# Mutations in an antibody Fv against a Sphingobacterium KTSC domain-containing protein

The target is a KTSC domain-containing protein from Sphingobacterium: MDFNRKFQHNVDGRTITFDVTYDPKTHFFTVLESGQQERYHLKFDMNTRIWRTEDGPKPQIAVEELATLVQKSFGHFM

The starting Fv, numbered sequentially along its heavy (H:) and light (L:) chains, is: VH: QVQLVQSGAEVKKPGSSVKVSCKASGGTIYFNMFHWVRQAPGQGLEWIGRINYEDGITNYNQKFKGRATITADKSTSTAYMELSSLRSEDTAVYYCAREDLLFQPGMAYWGQGTLVTVSS VL: QIQLTQSPSSLSASVGDRVTITCSASSSSRRLYWYQQKPGKAPKAWIYSASNLYSGVPSRFSGSGSGTDYTLTISSLQPEDFATYYCQQFYDRLYTFGGGTKVEIK

Structure prediction before any mutation:
Amino acid sequence: MDFNRKFQHNVDGRTITFDVTYDPKTHFFTVLESGQQERYHLKFDMNTRIWRTEDGPKPQIAVEELATLVQKSFGHFM
Amino acid sequence: QVQLVQSGAEVKKPGSSVKVSCKASGGTIYFNMFHWVRQAPGQGLEWIGRINYEDGITNYNQKFKGRATITADKSTSTAYMELSSLRSEDTAVYYCAREDLLFQPGMAYWGQGTLVTVSS
Amino acid sequence: QIQLTQSPSSLSASVGDRVTITCSASSSSRRLYWYQQKPGKAPKAWIYSASNLYSGVPSRFSGSGSGTDYTLTISSLQPEDFATYYCQQFYDRLYTFGGGTKVEIK
């Protein structure tokens, strides 16, 4: 089963590649954006239904926009 | 493919209870919410409640709190909804629906519906 | 309590018409969904998070809105679009359906 996806998104006239890995044990995503050295985690709180990023640099797009792109990239995962 | 198969139609007398089952197959079981939604003849959709499949925590529409009980059995991938103290206005098609919170948000998968008729 | 008001409750339109259905919420949340239901059938998931089409939904459908006001639009109505459309919002642990909009082909 492939738990990694890469997708591109245009941000302020620049194309950014998002390299995203899903961890099926913790259910969070590890994200590396092109041009960055450090990864961050994208997490979903099941009770509040809020997406958040932690443990690294801030994403270059709004967190809800990032979450939508990630969901589309993994949407037919199963 | 995700499939939801519900138990068969029921005819009940006022004051009794009904328990409808919904068996899921396919897909992942993680971050799933099982919902129960009903539709009286000629009427709209009405949310009854849901269960978090992972931890068993439920939330109910206040209208049904005290009468509806939603449970799940992980070993059989089956959710249940029991409605007590039935009245004629509880006559409806009862649907289960599955929400995959990470990958397919919203009630992406629906059972075929179970007609419950309450008549004296 | 949380309320979702759909307008209109029904409409008749011709094949090829642009159709717009509105959903007004008492709560602000983009966790707003649309479902299509044909008579005698279970609802089908149609639009998620206000504006995203589920797989298999024709591109003539679109969703928009933010805050409390949302729309579903059919750019060119087709005979197979005859159905009732429900909006649904998730807010504060509750799931609320609108009253539905029945679309009839003239």
């Amino acid at each position: 089963m492939d738990f990694n996806r890469k997708f591109q998104h245009n941000v302020d006239g620049r194309t950014i590649t998002f390299d995203v890995t899903y961890d099926p044990k913790t259910h969070f995503f590890t994200v590396l954006e092109s041009g960055q050295q450090e990864r961050y985690h994208l997490k979903f709180d099941m009770n509040t239904r809020i997406w958040r990023t932690e443990d690294g640099p801030k994403p270059q797009i709004a967190v809800e926009e990032l979450a939508t792109l990630v969901q589309k990239s993994f949407g037919h995962f199963m | 493919q995700v499939q939801l198969v519900q138990s068969g139609a029921e005819v009940k007398k006022p004051g009794s209870s009904v328990k409808v089952s919904c068996k899921a197959s396919g897909g992942t079981i993680y971050f799933n919410m099982f919902h129960w939604v009903r539709q009286a003849p000629g009427q709209g959709l009405e949310w009854i409640g849901r269960i978090n499949y992972e931890d068993g925590i439920t939330n109910y529409n206040q209208k049904f709190k005290g009468r509806a009980t939603i449970t799940a059995d992980k070993s059989t991938s089956t959710a249940y909804m029991e409605l007590s103290s039935l009245r004629s206005e509880d006559t409806a098609v009862y649907y289960c629906a599955r929400e995959d919170l990470l990958f397919q948000p919203g009630m992406a998968y629906w059972g075929q519906g179970t007609l419950v008729t309450v008549s004296s | 309590q949380i309320q979702l008001t759909q307008s209109p409750s029904s409409l008749s339109a011709s094949v090829g018409d642009r159709v717009t259905i509105t959903c007004s919420a008492s709560s602000s949340s983009r966790r707003l969904y649309w479902y299509q239901q044909k008579p005698g059938k279970a609802p089908k998931a149609w639009i998620y998070s206000a504006s995203n089409l589920y797989s298999g939904v024709p591109s003539r459908f679109s969703g928009s809105g933010s805050g409390t006001d949302y729309t579903l639009t059919i750019s060119s109505l087709q005979p197979e679009d005859f159905a009732t459309y429900y909006c649904q919002q998730f807010y504060d642990r509750l799931y609320t359906f609108g009253g539905g909009t029945k679309v009839e082909i003239k």

All structures and binding outcomes described here are computed predictions, and none has been measured.

## H:Glu99 to Tyr

Mutating H:Glu99 to Tyr decreases predicted affinity relative to the starting design, which remains the template, meaning the best design so far. This CDR-H3 glutamate forms a salt bridge with target Arg49 (target residues carry no prefix). Tyrosine is neutral and bulkier, so lost charge pairing or crowding may be responsible, but the mutant has no reliable pose to inspect.

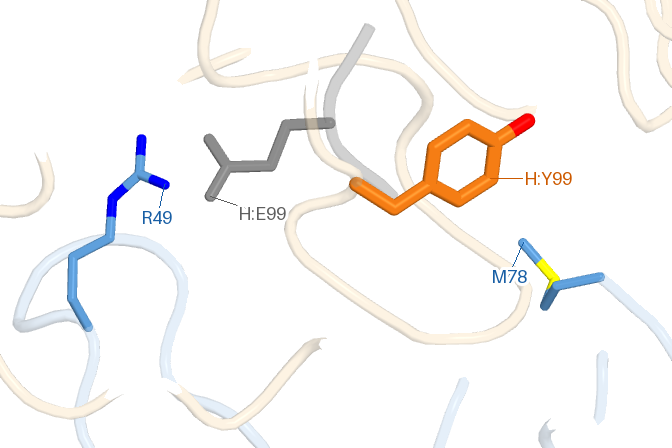
H:Glu99 to Tyr, with the old side chain in gray, the new one in orange, and target Arg49 and Met78 in blue. Only one of the repeated predictions is pictured each time, with dashes for its possible hydrogen bonds; only those that persist from model to model count as bonds in the text.

## H:Asn32 to Thr and L:Arg31 to Tyr

Combining H:Asn32 to Thr with L:Arg31 to Tyr leaves the ranking essentially unchanged, and neither is kept. In CDR-H1, threonine gives up only a marginal contact with Met46. In CDR-L1, tyrosine lies against Arg49 and hydrogen bonds to its backbone, as the arginine does. Removing a positive charge from beside Arg49 brings no net gain in this pairing.

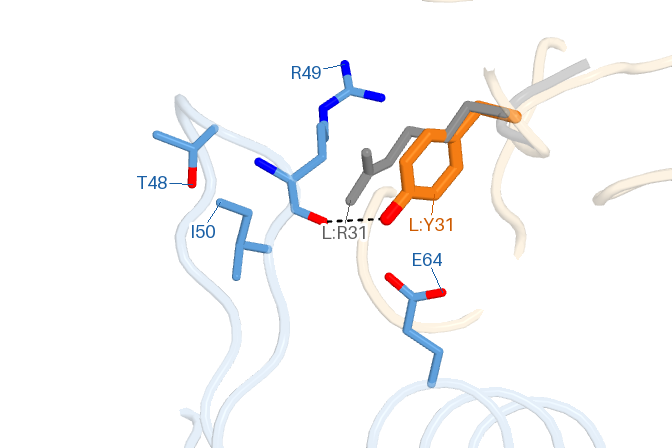
L:Arg31 to Tyr, with target Thr48, Arg49, Ile50 and Glu64.

## L:Phe90 to Ser

L:Phe90 to Ser is predicted to diminish binding. The CDR-L3 ring rests against Arg49, offering a broad face to that long, flat-tipped side chain. Serine is probably too small to do the same, although this design cannot be placed with confidence.

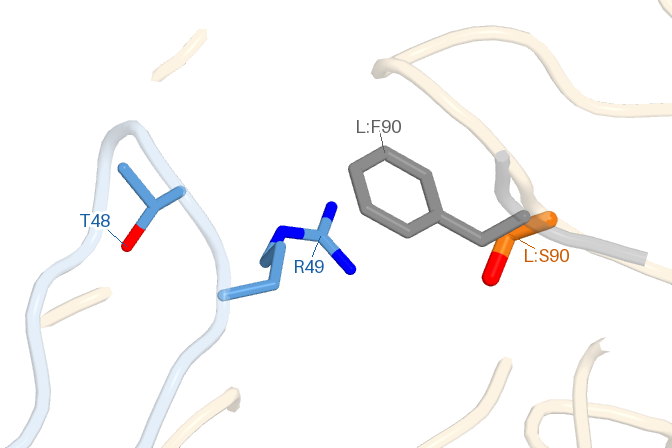
L:Phe90 to Ser beside target Thr48 and Arg49.

## H:Leu102 to Ser

The design carrying H:Leu102 to Ser ranks worse. This CDR-H3 leucine sits against Phe44 and Trp51, while its backbone hydrogen bonds to Gln71. The mutant's pose is uncertain, but a polar hydroxyl is plausibly a poor match for these aromatic rings.

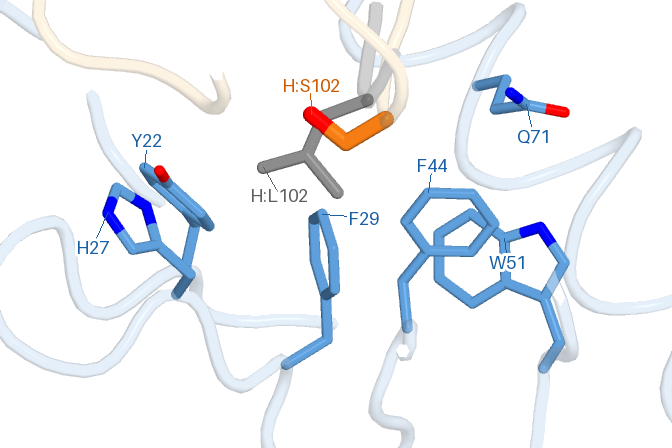
H:Leu102 to Ser among target Tyr22, Phe29, Phe44, Trp51 and Gln71.

## H:Leu102 to Tyr

H:Leu102 to Tyr is also expected to reduce affinity, and no dependable pose emerges. An aromatic ring is thus not enough to suit Phe44 and Trp51. Tyrosine may be too large, or it may share serine's difficulty in burying a hydroxyl.

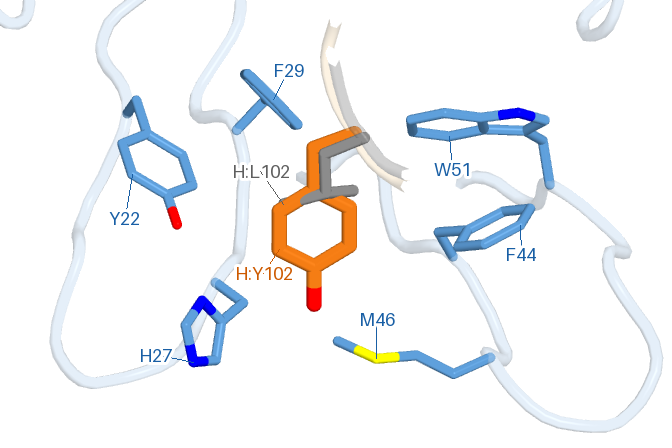
H:Leu102 to Tyr among target Tyr22, Phe29, Phe44, Met46 and Trp51.

## H:Arg50 to Thr

With H:Arg50 to Thr, predicted affinity increases, and this design becomes the template. Neither residue at this CDR-H2 position touches the target consistently, so contacts do not explain the gain. One possibility is that removing a long, positive side chain eases the approach of target Arg49.

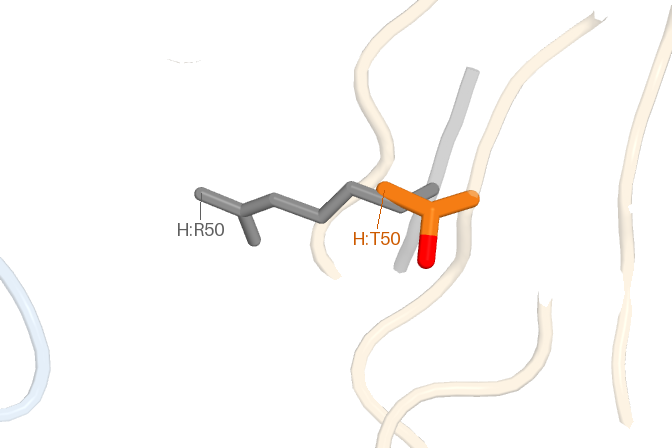
H:Arg50 to Thr, with no target residue near enough to be drawn.

## H:Phe31 to Thr and H:Phe103 to Arg

Together, H:Phe31 to Thr and H:Phe103 to Arg are predicted to diminish binding sharply. In the template, H:Phe31 of CDR-H1 covers His27 and Met46, and H:Phe103 of CDR-H3 meets Tyr22, Phe29 and Phe74. The mutant has no trustworthy pose. Losing two rings while bringing a charge to an aromatic patch is a likely cause, but the two effects cannot be separated.

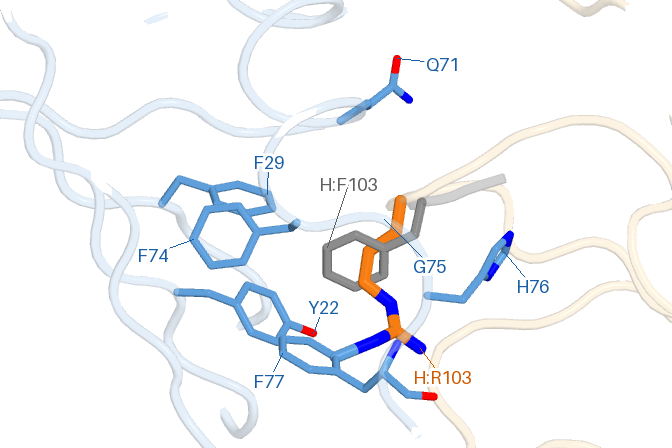
H:Phe103 to Arg, with target Tyr22, Phe29, Phe74 and Phe77.

## H:Tyr30 to Ser

H:Tyr30 to Ser makes little difference to predicted affinity, so the template stands. The CDR-H1 tyrosine leans on His27, whereas serine only grazes His27 and Tyr22. Contacts of H:Asn52 with Met46 and H:Pro105 with Gln71 also disappear, suggesting that neither they nor the ring contribute much.

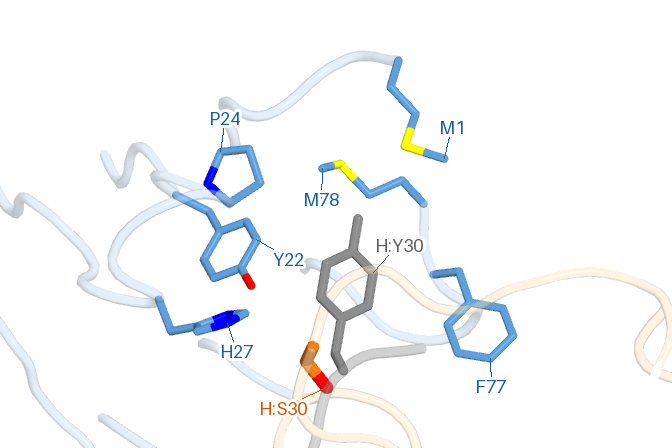
H:Tyr30 to Ser near target Tyr22, Pro24 and His27.

## H:Leu102 to Ala

The H:Leu102 to Ala design ranks level with the template and is not adopted. Alanine keeps the contacts with Phe44 and Trp51 and the backbone hydrogen bond to Gln71, but misses Tyr22 and Phe29, which leucine reaches in the current template. Meanwhile H:Phe31 picks up Tyr22, and H:Asn52 leaves Met46. Set beside serine and tyrosine, albeit on an earlier template, alanine suggests that being nonpolar matters more here than filling the space.

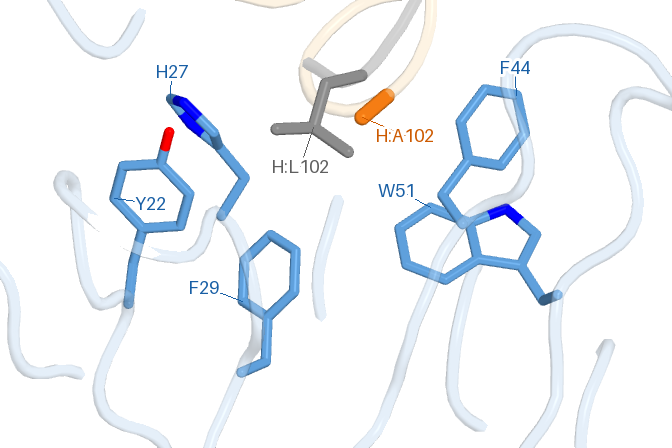
H:Leu102 to Ala among target Tyr22, His27, Phe29, Phe44 and Trp51.

## H:Thr28 to Met

After H:Thr28 to Met, predicted affinity holds steady, and threonine is retained. At this CDR-H1 position it only brushes Met1 and Met78, while methionine settles against Met1 and H:Asn52 loses its contact with Met46. Chain ends are often mobile, which may make packing on Met1 worth little.

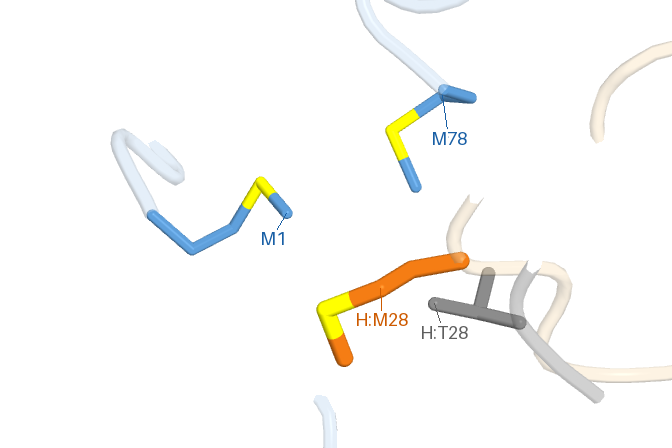
H:Thr28 to Met, with target Met1 and Met78.

## H:Phe103 to Met and H:Pro105 to Gln

Pairing H:Phe103 to Met with H:Pro105 to Gln is expected to reduce affinity. The template's phenylalanine engages Tyr22, Phe29 and Phe74, and its proline touches Gln71, but the mutant's contacts cannot be assigned reliably. Methionine lacks a ring for aromatic packing, and replacing proline may loosen CDR-H3, so either mutation could be responsible.

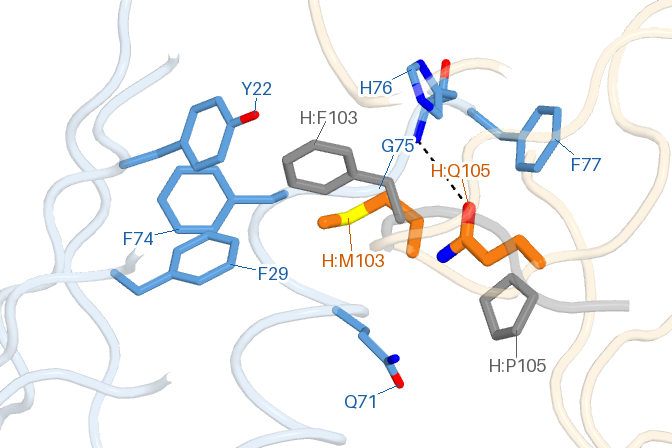
H:Phe103 to Met and H:Pro105 to Gln, with target Tyr22, Phe29, Gln71 and Phe74.

## L:Arg93 to Leu

L:Arg93 to Leu is predicted to boost binding and is carried forward. The CDR-L3 arginine has no stable partner on the target, whereas leucine packs against Arg49. Elsewhere, L:Arg31 gains a salt bridge with Glu64, and L:Asn52 loses its hydrogen bond and packing with Lys72. The benefit plausibly comes from exchanging a like charge for a nonpolar surface that suits the aliphatic stem of Arg49.

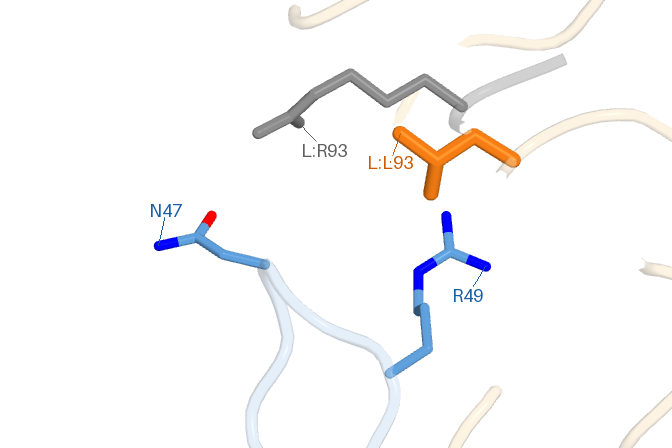
L:Arg93 to Leu beside target Asn47 and Arg49.

## H:Tyr30 to Phe and H:Phe103 to Leu

When H:Tyr30 to Phe accompanies H:Phe103 to Leu, predicted affinity decreases. The ring at H:30 trades His27 for Phe3, Tyr22 and Pro24. Leucine at H:103 keeps Phe29 and Phe74 but loses Tyr22, and the salt bridge from L:Arg31 to Glu64 also goes. Poorer coverage of the aromatic patch would fit the other H:Phe103 replacements, although none was made alone.

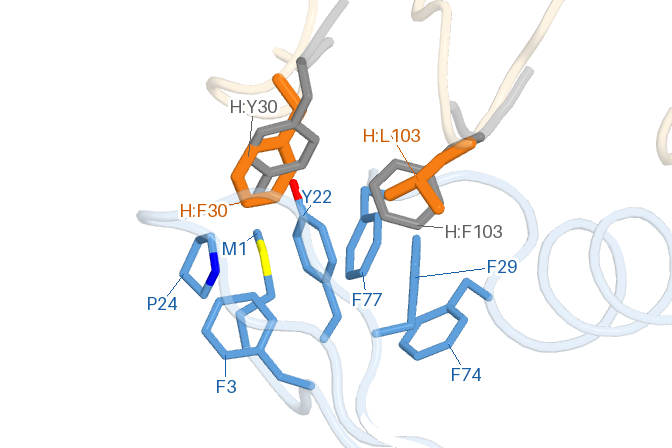
H:Phe103 to Leu and H:Tyr30 to Phe, with target Phe3, Tyr22, Pro24, Phe29 and Phe74.

## H:Leu101 to Pro and L:Tyr48 to Trp

The design with H:Leu101 to Pro and L:Tyr48 to Trp ranks better, and both mutations enter the template. Proline preserves the leucine's contacts with Phe44, Met46 and Arg49 and adds a backbone hydrogen bond to Gln71. In the light-chain framework, tyrosine scarcely reaches Thr68 and Lys72, while the larger tryptophan lies against Gln71 and Lys72.

In addition, H:Tyr30 gains Phe3 and Pro24, H:Glu99 recovers a salt bridge with Arg49 that the previous template lacks, and H:Pro105 parts from Gln71. A stiffer CDR-H3, the broader indole surface or both could account for the gain.

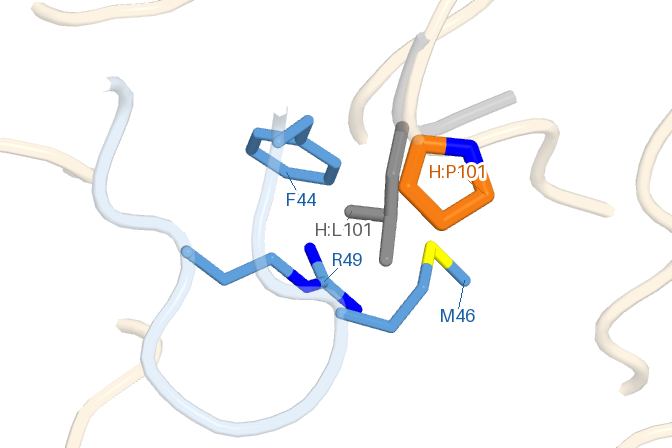
H:Leu101 to Pro, with target Phe44, Met46 and Arg49.

## L:Arg31 to Val

L:Arg31 to Val has no appreciable effect on predicted binding and is not retained. Valine still touches Arg49 but forfeits both the hydrogen bond to its backbone and the salt bridge with Glu64. H:Glu54 now packs against His27 and hydrogen bonds to it. Either this compensates, or the arginine's polar contacts add little.

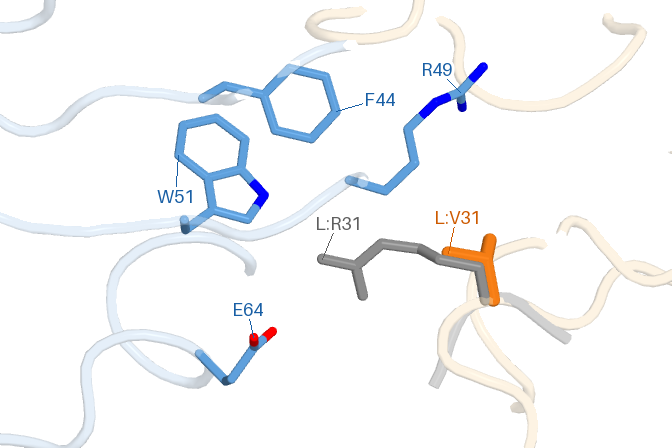
L:Arg31 to Val, with target Phe44, Arg49, Trp51 and Glu64.

## H:Tyr30 to Thr and H:Asn32 to Val

H:Tyr30 to Thr with H:Asn32 to Val is expected to enhance affinity, and both are kept. Threonine gives up the tyrosine's packing on Phe3, Tyr22 and Pro24 and merely skims His27. Valine lightly touches Met46, where asparagine has no lasting contact.

The pose also shifts, bringing H:Phe31 onto Phe44, H:Met33 onto Arg49 and H:Asn52 onto Met46. In exchange, Arg49 loses its salt bridge with H:Glu99 and its contact with H:Pro101, and the backbone hydrogen bond from H:Leu102 to Gln71 breaks. The gain may owe more to this reseating than to the new side chains' own contacts, and neither mutation can be credited alone.

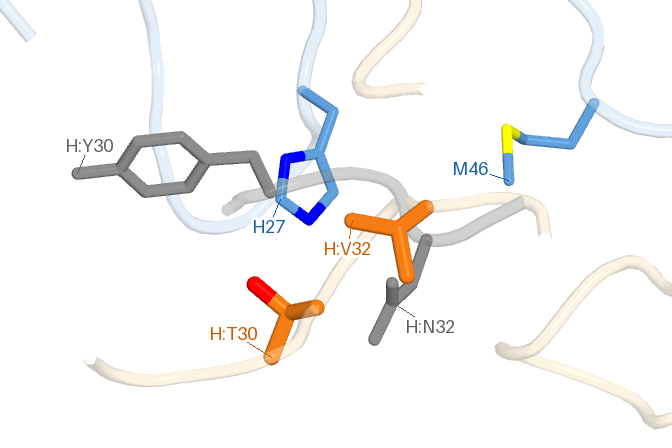
H:Tyr30 to Thr and H:Asn32 to Val near target His27 and Met46, with the old binder laid onto the new pose.

## The resulting design and what the predictions favor

The best design overall is: VH: QVQLVQSGAEVKKPGSSVKVSCKASGGTITFVMFHWVRQAPGQGLEWIGTINYEDGITNYNQKFKGRATITADKSTSTAYMELSSLRSEDTAVYYCAREDPLFQPGMAYWGQGTLVTVSS VL: QIQLTQSPSSLSASVGDRVTITCSASSSSRRLYWYQQKPGKAPKAWIWSASNLYSGVPSRFSGSGSGTDYTLTISSLQPEDFATYYCQQFYDLLYTFGGGTKVEIK

It carries H:Tyr30 to Thr, H:Asn32 to Val, H:Arg50 to Thr, H:Leu101 to Pro, L:Tyr48 to Trp and L:Arg93 to Leu. It ranks far better than the start, and its interface is predicted with confidence.

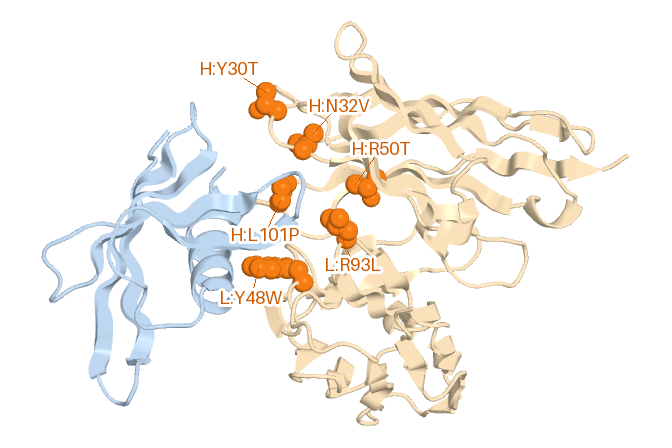
The whole final complex, with the target in pale blue, the binder in pale orange and the side chains that differ from the start as orange spheres.

The predictions favor nonpolar cover for the target's aromatic patch of Tyr22, Phe29, Phe44, Trp51 and Phe74. Position H:102 suits leucine and tolerates alanine. Phenylalanine appears preferred at H:103 and perhaps H:31, though the evidence comes only from paired mutations. Nearby, H:Pro101 and L:Trp48 are favored as a pair, both engaging Gln71.

The second focus is Arg49, which is best served by aromatic and aliphatic neighbors. L:Phe90, L:Leu93 and H:Met33 pack around it, while H:Asn59 and L:Tyr95 supply hydrogen bonds. Glutamate is preferred to tyrosine at H:99, even though its salt bridge is absent from the final pose. Positions H:28 and L:31 are more permissive, and H:30 needs no ring, with threonine there favored alongside valine at H:32.

The predictions argue against serine or tyrosine at H:102, serine at L:90, removal of the H:103 ring, and arginines without a target partner at H:50 and L:93.